# A minibinder interface on a DUF1858 domain-containing protein

The surface covered by this binder is a largely helical stretch of a DUF1858 domain-containing protein from Bacillota, where small and aliphatic side chains lie among polar and charged ones. The binder has 84 residues and faces the target with its first and third helices. All structures and binding effects described here come from computation, not from experiment.

Target sequence: MDINNLTKLAELFKQYPFLKDELVKYSDKFAALNNPLAKAVVSQVNLEQVSQTSGLDVNTLIAKIKEIIAAHQA

Starting binder sequence: SEKEFNDFLDWLSDKIIARDLEEETFKEIARRLRKQIRIAKEKGNKEAQDILEVAINLLKIVSKELGKPEYVKILKEIKIELLN

This is the structural model for those sequences.
Amino acid sequence: MDINNLTKLAELFKQYPFLKDELVKYSDKFAALNNPLAKAVVSQVNLEQVSQTSGLDVNTLIAKIKEIIAAHQA
Amino acid sequence: SEKEFNDFLDWLSDKIIARDLEEETFKEIARRLRKQIRIAKEKGNKEAQDILEVAINLLKIVSKELGKPEYVKILKEIKIELLN
């Protein structure tokens, strides 16, 4: 799939079920995904909004997501 | 209790997903947020405080999308209460 700053987090986790756990390993800023609020967060945000709320650079985040996907499919 | 906090988060998530943010519902959200903030700070529970900050930020995003600047103002006040 095309992954950019407008990509919804819900679409990524649907397409790549392993991505949630890998992102938590990458940065503890994703620890918020391990509580009941996660459903709302995942359903409402794209990668730009993840960047704004986490402080992580959106391009760095996109590159890491693509790296995780490539490694997992290899 | 941890159950009460998780029940609040689940309830809040349902309201956000449904976009059920009419004035009466938002007042209840604000009331319950303030309650959970006080509990988390009294117990020194940094994990709960971090989760509550995420909840406030998410509510600000959704409130802006719904054109509710009055909600955003109240959420800024609540965030100050969390951080102090």

At the outset, binder helix 1 lies along the target's Asn35, Pro36, Lys39 and Ala40, while helix 3 meets Leu37, Val41 and Gln49. Each variant is made from, and compared with, the best design so far, called the incumbent.

## The binder's two contact helices

Glu53Phe, in binder helix 3, leaves predicted binding about the same. The glutamate has no stable contact, and the phenylalanine only grazes the target's Thr53, probably burying too little surface to matter. The starting design remains the incumbent.

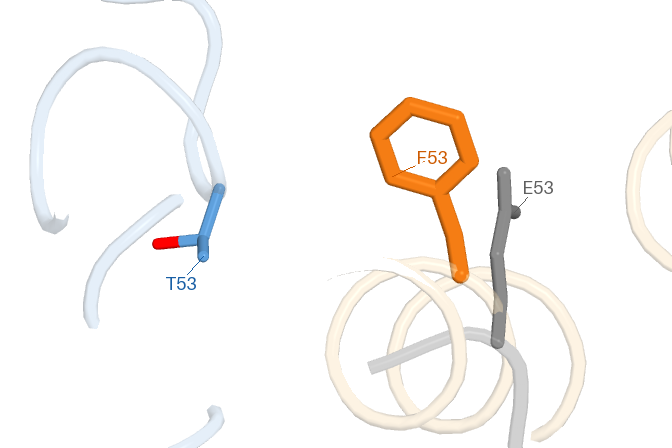
Glu53Phe beside target Thr53, with the old side chain in gray, the new one in orange and target residues in blue. In every panel, a dashed line is a polar contact in that particular model; some don't hold up in repeat predictions, and the text doesn't count them.

Leu9Met, Asp10Glu and Ser13Ala, made together in helix 1, come out far ahead in the prediction. Binder Leu9 rests against the target's Asn35 and Pro36, whereas the flexible methionine reaches Asn35 and Leu37. Asp10 only skims Pro36; the longer glutamate lies against it and forms a salt bridge with target Lys39. Ala13 gives up the serine's hydrogen bond to the Pro36 backbone and sits against Leu37 and Lys39.

Elsewhere, binder Asn6 gains a hydrogen bond to target Asn35 and binder Ile51 meets Ala31 and Ala32, while binder Val54 leaves Leu37. The helix seems to settle into a better fit, but this variant cannot apportion the credit. All three mutations are carried forward.

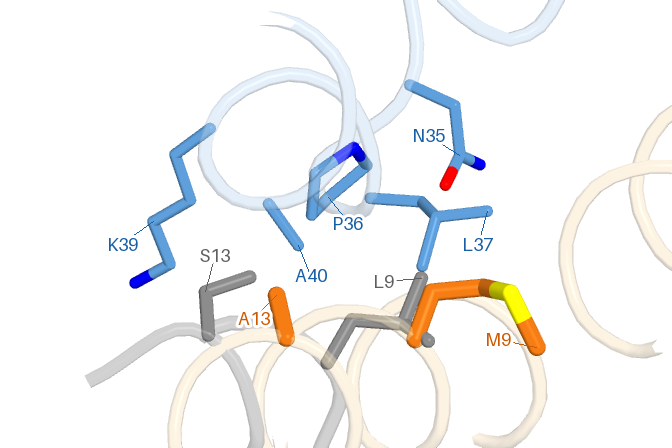
Ser13Ala and Leu9Met with target Asn35, Pro36, Leu37, Lys39 and Ala40.

With Ile61Val in helix 3, the design is less likely to bind, by the model. Both side chains contact the target's Gln49, but binder Ala55 loses its contact with Leu37. Removing one methyl group may loosen the seating of the helix, and isoleucine is retained.

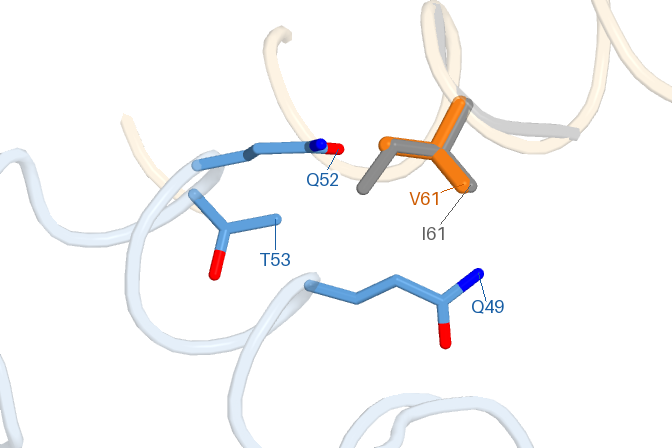
Ile61Val near target Gln49, Gln52 and Thr53.

Ser63Ala makes no appreciable difference to the prediction. Neither side chain at this helix 3 position has a lasting contact with the target, so the lost hydroxyl presumably has no role in the interface. The incumbent stands.

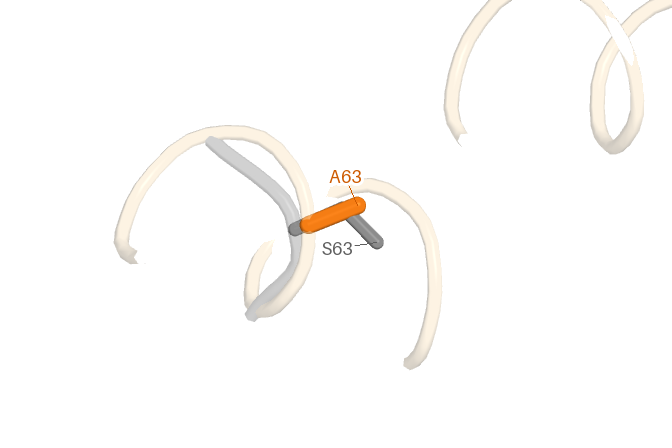
Ser63Ala, with no target residue near enough to be drawn.

## Around the target's Ala40, Thr53 and Asn35

Ile17Ala, in helix 1, is computed to be strongly unfavorable. The isoleucine covers the target's Lys39 and Ala40, and with alanine the model finds no reliable placement for the binder. A large aliphatic group suits the lysine's hydrocarbon stem and the alanine's methyl, and truncation probably removes an anchor. Ile17 stays.

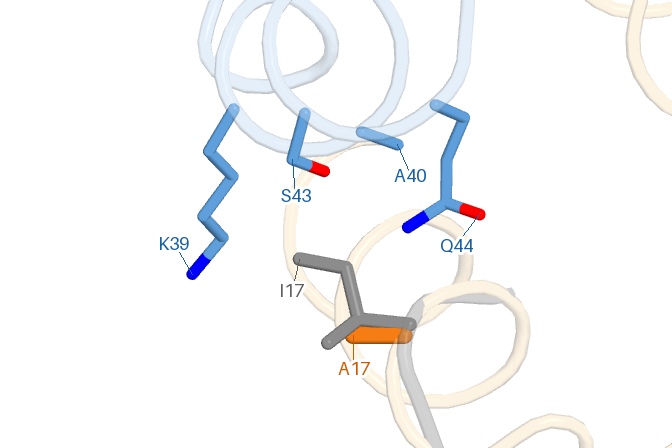
Ile17Ala laid onto the incumbent's pose, with target Lys39, Ala40, Ser43 and Gln44.

For Asn57Phe in helix 3, the predicted effect is neutral. The asparagine lies against the target's Thr53 and hydrogen-bonds to its backbone; the ring instead spreads across Gln49, Gln52 and Thr53. Binder Val54 and Leu58 gain contact with target Leu37, while Ile61 loses Gln49. These gains and losses appear to cancel, and the mutation is not adopted.

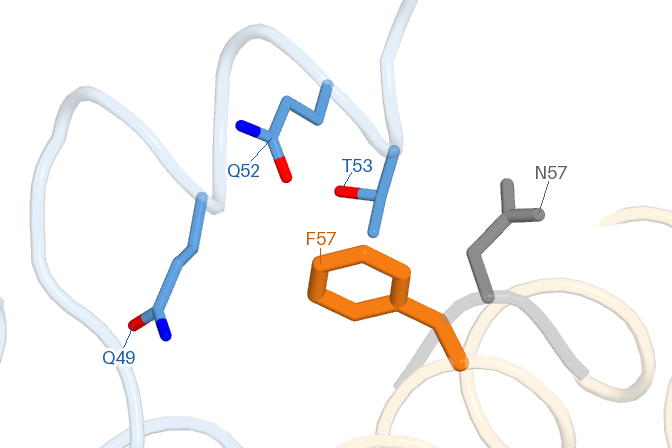
Asn57Phe with target Gln49, Gln52 and Thr53.

The combination of Leu12Glu, Ile17Ala and Asn57Thr falls far behind in the prediction. In the incumbent, binder Leu12 brushes the target's Leu37, Ile17 covers Lys39 and Ala40, and Asn57 bonds to the Thr53 backbone. The variant has no dependable bound structure. Ile17Ala does this on its own, so nothing can be concluded about the other two mutations, and none is kept.

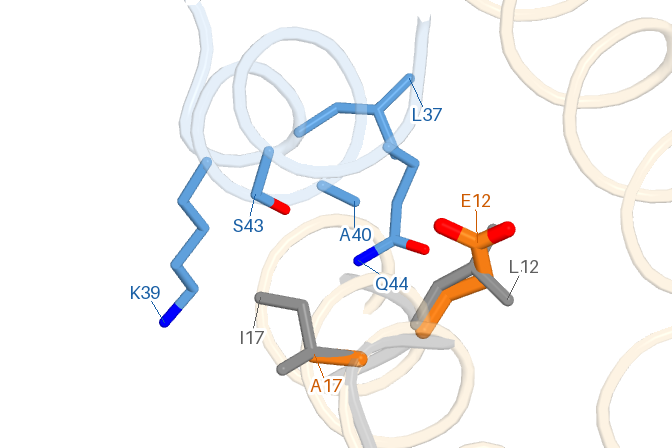
Ile17Ala and Leu12Glu laid onto the incumbent's pose, with target Leu37, Lys39, Ala40, Ser43 and Gln44.

Phe5Gln, early in helix 1, is predicted to impair binding. The phenylalanine makes only a glancing contact with the target's Asn35, and the glutamine makes none that persists. Yet binder Asn6 loses its hydrogen bond to Asn35, Ile51 loses Ala31, and Ala55 loses Leu37. The ring, which is retained, may therefore help hold the two binder helices in position.

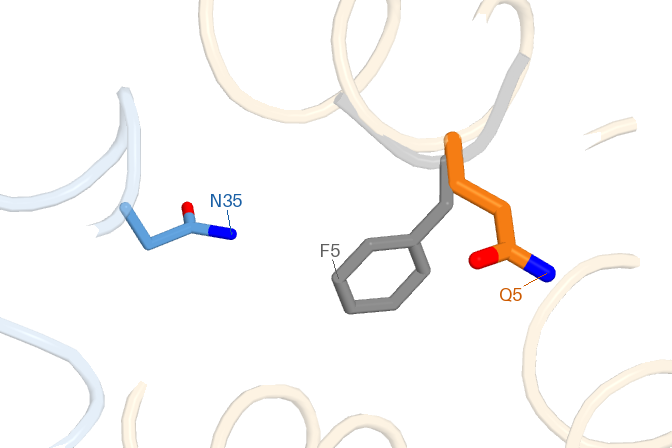
Phe5Gln beside target Asn35.

## The target's Asp28 loop

Asp50Ser, in helix 3, comes out level with the incumbent in the prediction. The binder's aspartate sits close to the target's Asp28, where like charges should repel. Serine removes that pairing and hydrogen-bonds to the Asp28 backbone, but with no clear benefit, and it is not taken up.

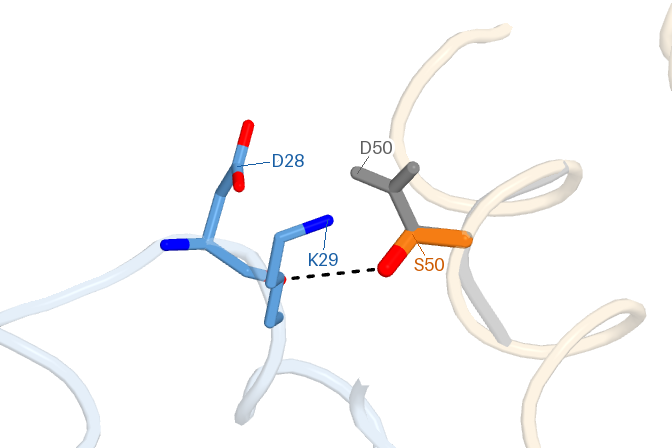
Asp50Ser near target Asp28 and Lys29.

Asp50Asn is predicted to improve binding. It too replaces the like-charge pairing with a hydrogen bond to the backbone of target Asp28. Since serine does both without a gain, the contacts do not explain the difference; the longer amide may simply reach the loop with better geometry. This variant becomes the incumbent.

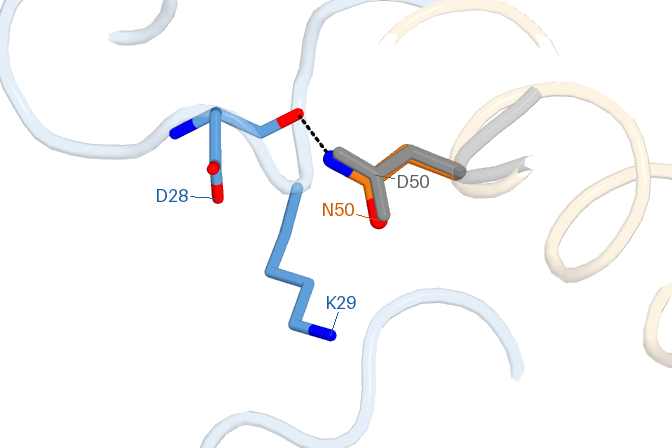
Asp50Asn near target Asp28 and Lys29.

## The target's Asn35 to Gln44 stretch and its flanks

The predicted effect of Glu10Ile, in helix 1, is negative. Isoleucine preserves the contact with the target's Pro36 but cannot form the salt bridge with Lys39. This suggests that the glutamate contributes through its charge as well as its packing, and it is retained.

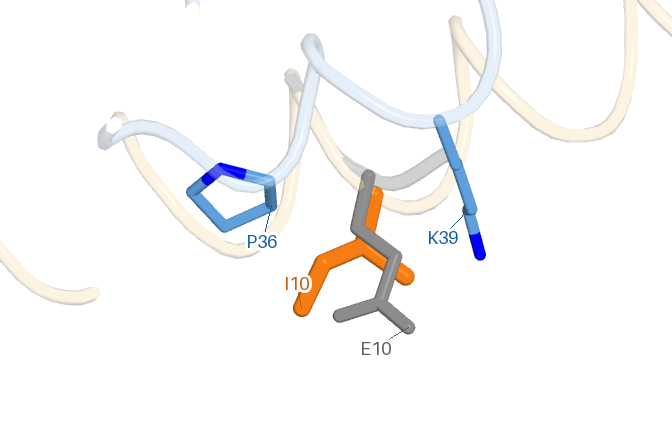
Glu10Ile with target Pro36 and Lys39.

Met9Lys makes the design much less likely to bind, by the model. The methionine lies against the target's Asn35 and Leu37, whereas the lysine variant cannot be placed with confidence. The two side chains are similarly long and flexible, so the likely cost is burying a charge beside a leucine. Met9 stays.

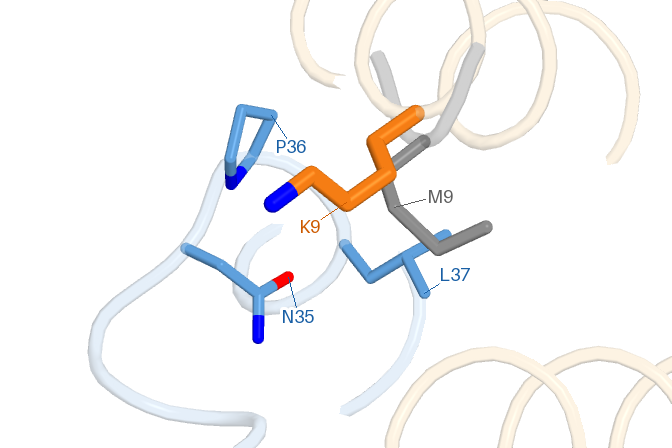
Met9Lys with target Asn35, Pro36 and Leu37.

Glu53Phe, now made on the current incumbent, is computed to be favorable. Here the binder's glutamate has a salt bridge with the target's Lys29, which the phenylalanine trades for packing against Thr53 and Ser54. Binder Val54 also meets target Thr53, and Asn57 gains a hydrogen bond to the Gln52 backbone.

The same mutation is neutral in the starting design, where the ring hardly reaches the target. The intervening mutations may have shifted helix 3 enough for it to lie against the surface, outweighing an exposed salt bridge. Phe53 is carried forward.

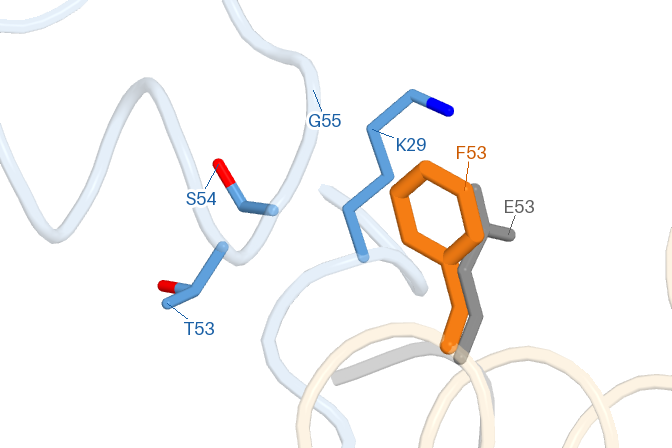
Glu53Phe with target Lys29, Thr53, Ser54 and Gly55.

Ile16Arg, in helix 1, has a strongly negative predicted effect. The isoleucine rests on the target's Ala40, and with arginine no credible complex emerges. A long, charged side chain is probably a poor match for this close, nonpolar contact. The incumbent is unchanged.

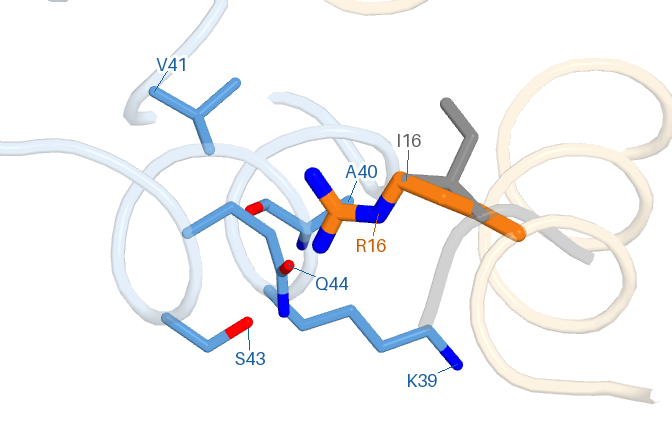
Ile16Arg laid onto the incumbent's pose, with target Lys39, Ala40, Val41, Ser43 and Gln44.

Glu10Thr, Arg19Glu and Glu47Val together come out behind in the prediction. Binder Thr10 only brushes the target's Pro36 and Lys39, without the salt bridge. In the loop after helix 1, Glu19 lacks the arginine's hydrogen bond to target Gln44. Position 47 in helix 3 is a marginal neighbor of target Ala31 either way.

Binder Leu12 gains contact with Leu37, and Ile16 and Leu58 with Gln44, while Ala55 loses Leu37. The lost polar interactions are plausible causes, in line with Glu10Ile, but the mutations cannot be separated and all are dropped.

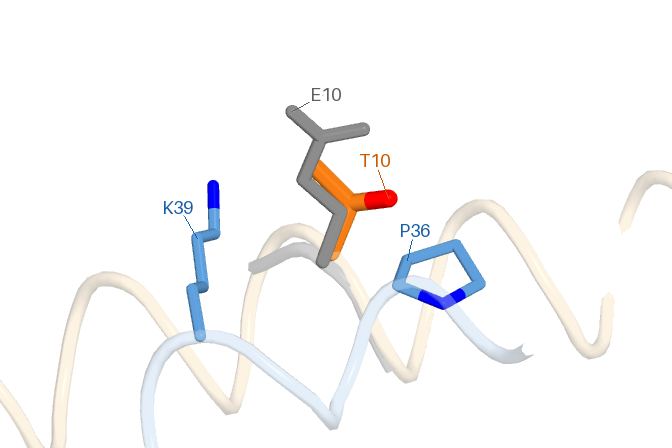
Glu10Thr with target Pro36 and Lys39.

Ile16Phe is predicted to impair binding severely. The ring still contacts the target's Ala40, but the contacts of helix 3 change: binder Leu58 gains target Thr53, Ala55 loses Leu37, and Asn57 loses its bond to the Gln52 backbone. Taken with the arginine variant, this suggests that position 16 has little room for a larger side chain, even a nonpolar one. Ile16 stays.

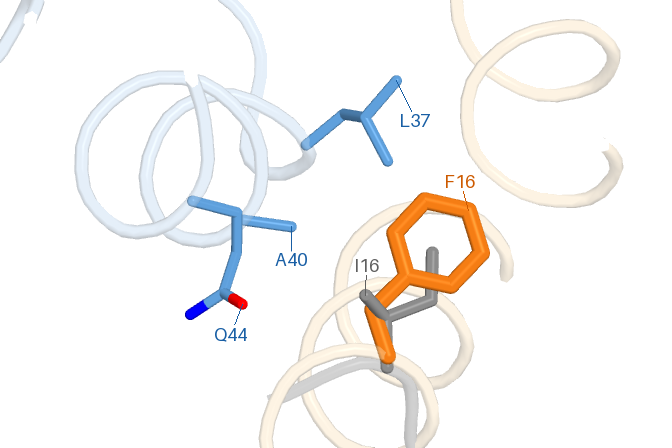
Ile16Phe with target Leu37, Ala40 and Gln44.

Ala13Ile comes out far behind the incumbent in the prediction. The alanine fits against the target's Leu37 and Lys39, and the isoleucine variant has no trustworthy docked arrangement. Helix 1 probably approaches too closely here to accommodate a bulky, branched side chain, and alanine is kept.

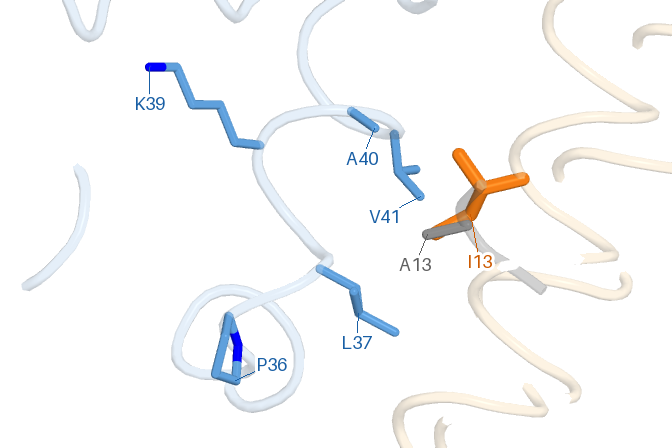
Ala13Ile with target Pro36, Leu37, Lys39, Ala40 and Val41.

Met9Leu, which restores the starting residue, is computed to be highly unfavorable. Leucine returns to the target's Asn35 and Pro36 and no longer reaches Leu37, although binder Leu12 now does. The hydrogen bonds from binder Asn6 to Asn35 and from Asn50 to the Asp28 backbone disappear, as does the contact of Ile51 with Ala32. This reversion isolates Met9 as important in the current design, probably because its unbranched chain lets both helices seat well. Methionine is retained.

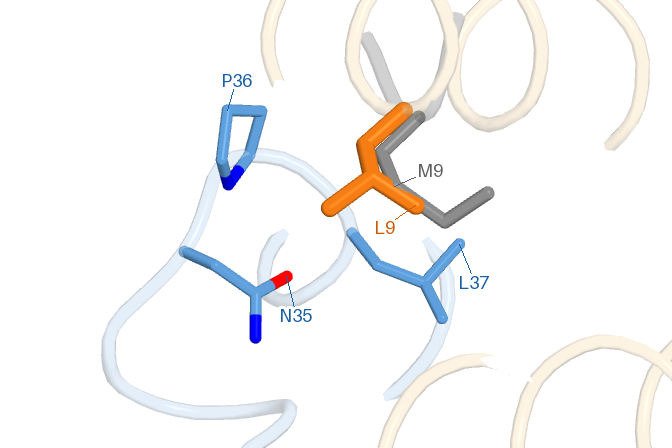
Met9Leu with target Asn35, Pro36 and Leu37.

## The interface as a whole

The best design carries Leu9Met, Asp10Glu, Ser13Ala, Asp50Asn and Glu53Phe. By the model it is far more likely to bind than the starting design, and its interface is predicted with confidence.

Final binder sequence: SEKEFNDFMEWLADKIIARDLEEETFKEIARRLRKQIRIAKEKGNKEAQNILFVAINLLKIVSKELGKPEYVKILKEIKIELLN

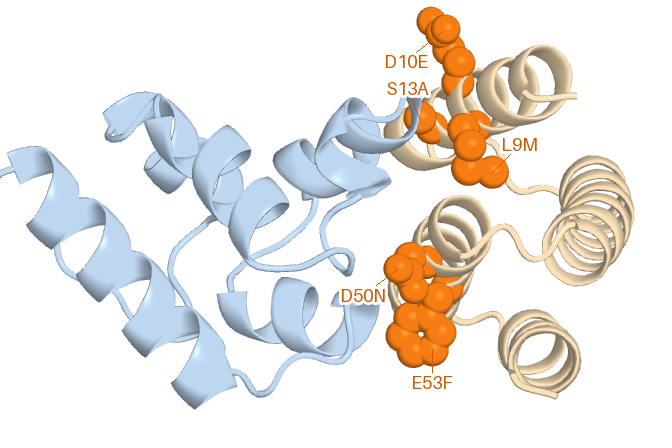
The final complex, with the target in pale blue, the binder in pale orange and side chains that differ from the start as orange spheres.

The predictions favor a closely fitted, nonpolar face on binder helix 1 against the target's Asn35 to Ala40. That face has a flexible, uncharged methionine at position 9 to reach Leu37, a small residue at 13, and isoleucines at 16 and 17 over Ala40. Beside it, glutamate is favored at binder position 10 to pair with target Lys39. The modelled complex also has binder Asp14 paired with Lys39, Asn6 bonded to Asn35 and Arg19 bonded to Gln44, though none of these is tested alone.

On helix 3, the predictions favor a neutral amide at position 50 facing the target's Asp28 backbone and isoleucine at 61 against Gln49. Phenylalanine at 53 is favored once it can lie against target Thr53 and Ser54. Binder position 57 accepts asparagine or phenylalanine, and 63 accepts serine or alanine.

The largest predicted penalties come from lysine or leucine at binder position 9, added bulk at 13 or 16, and truncation at 17. Smaller ones follow the loss of the acid at 10, shortening at 61, or glutamine in place of the ring at 5.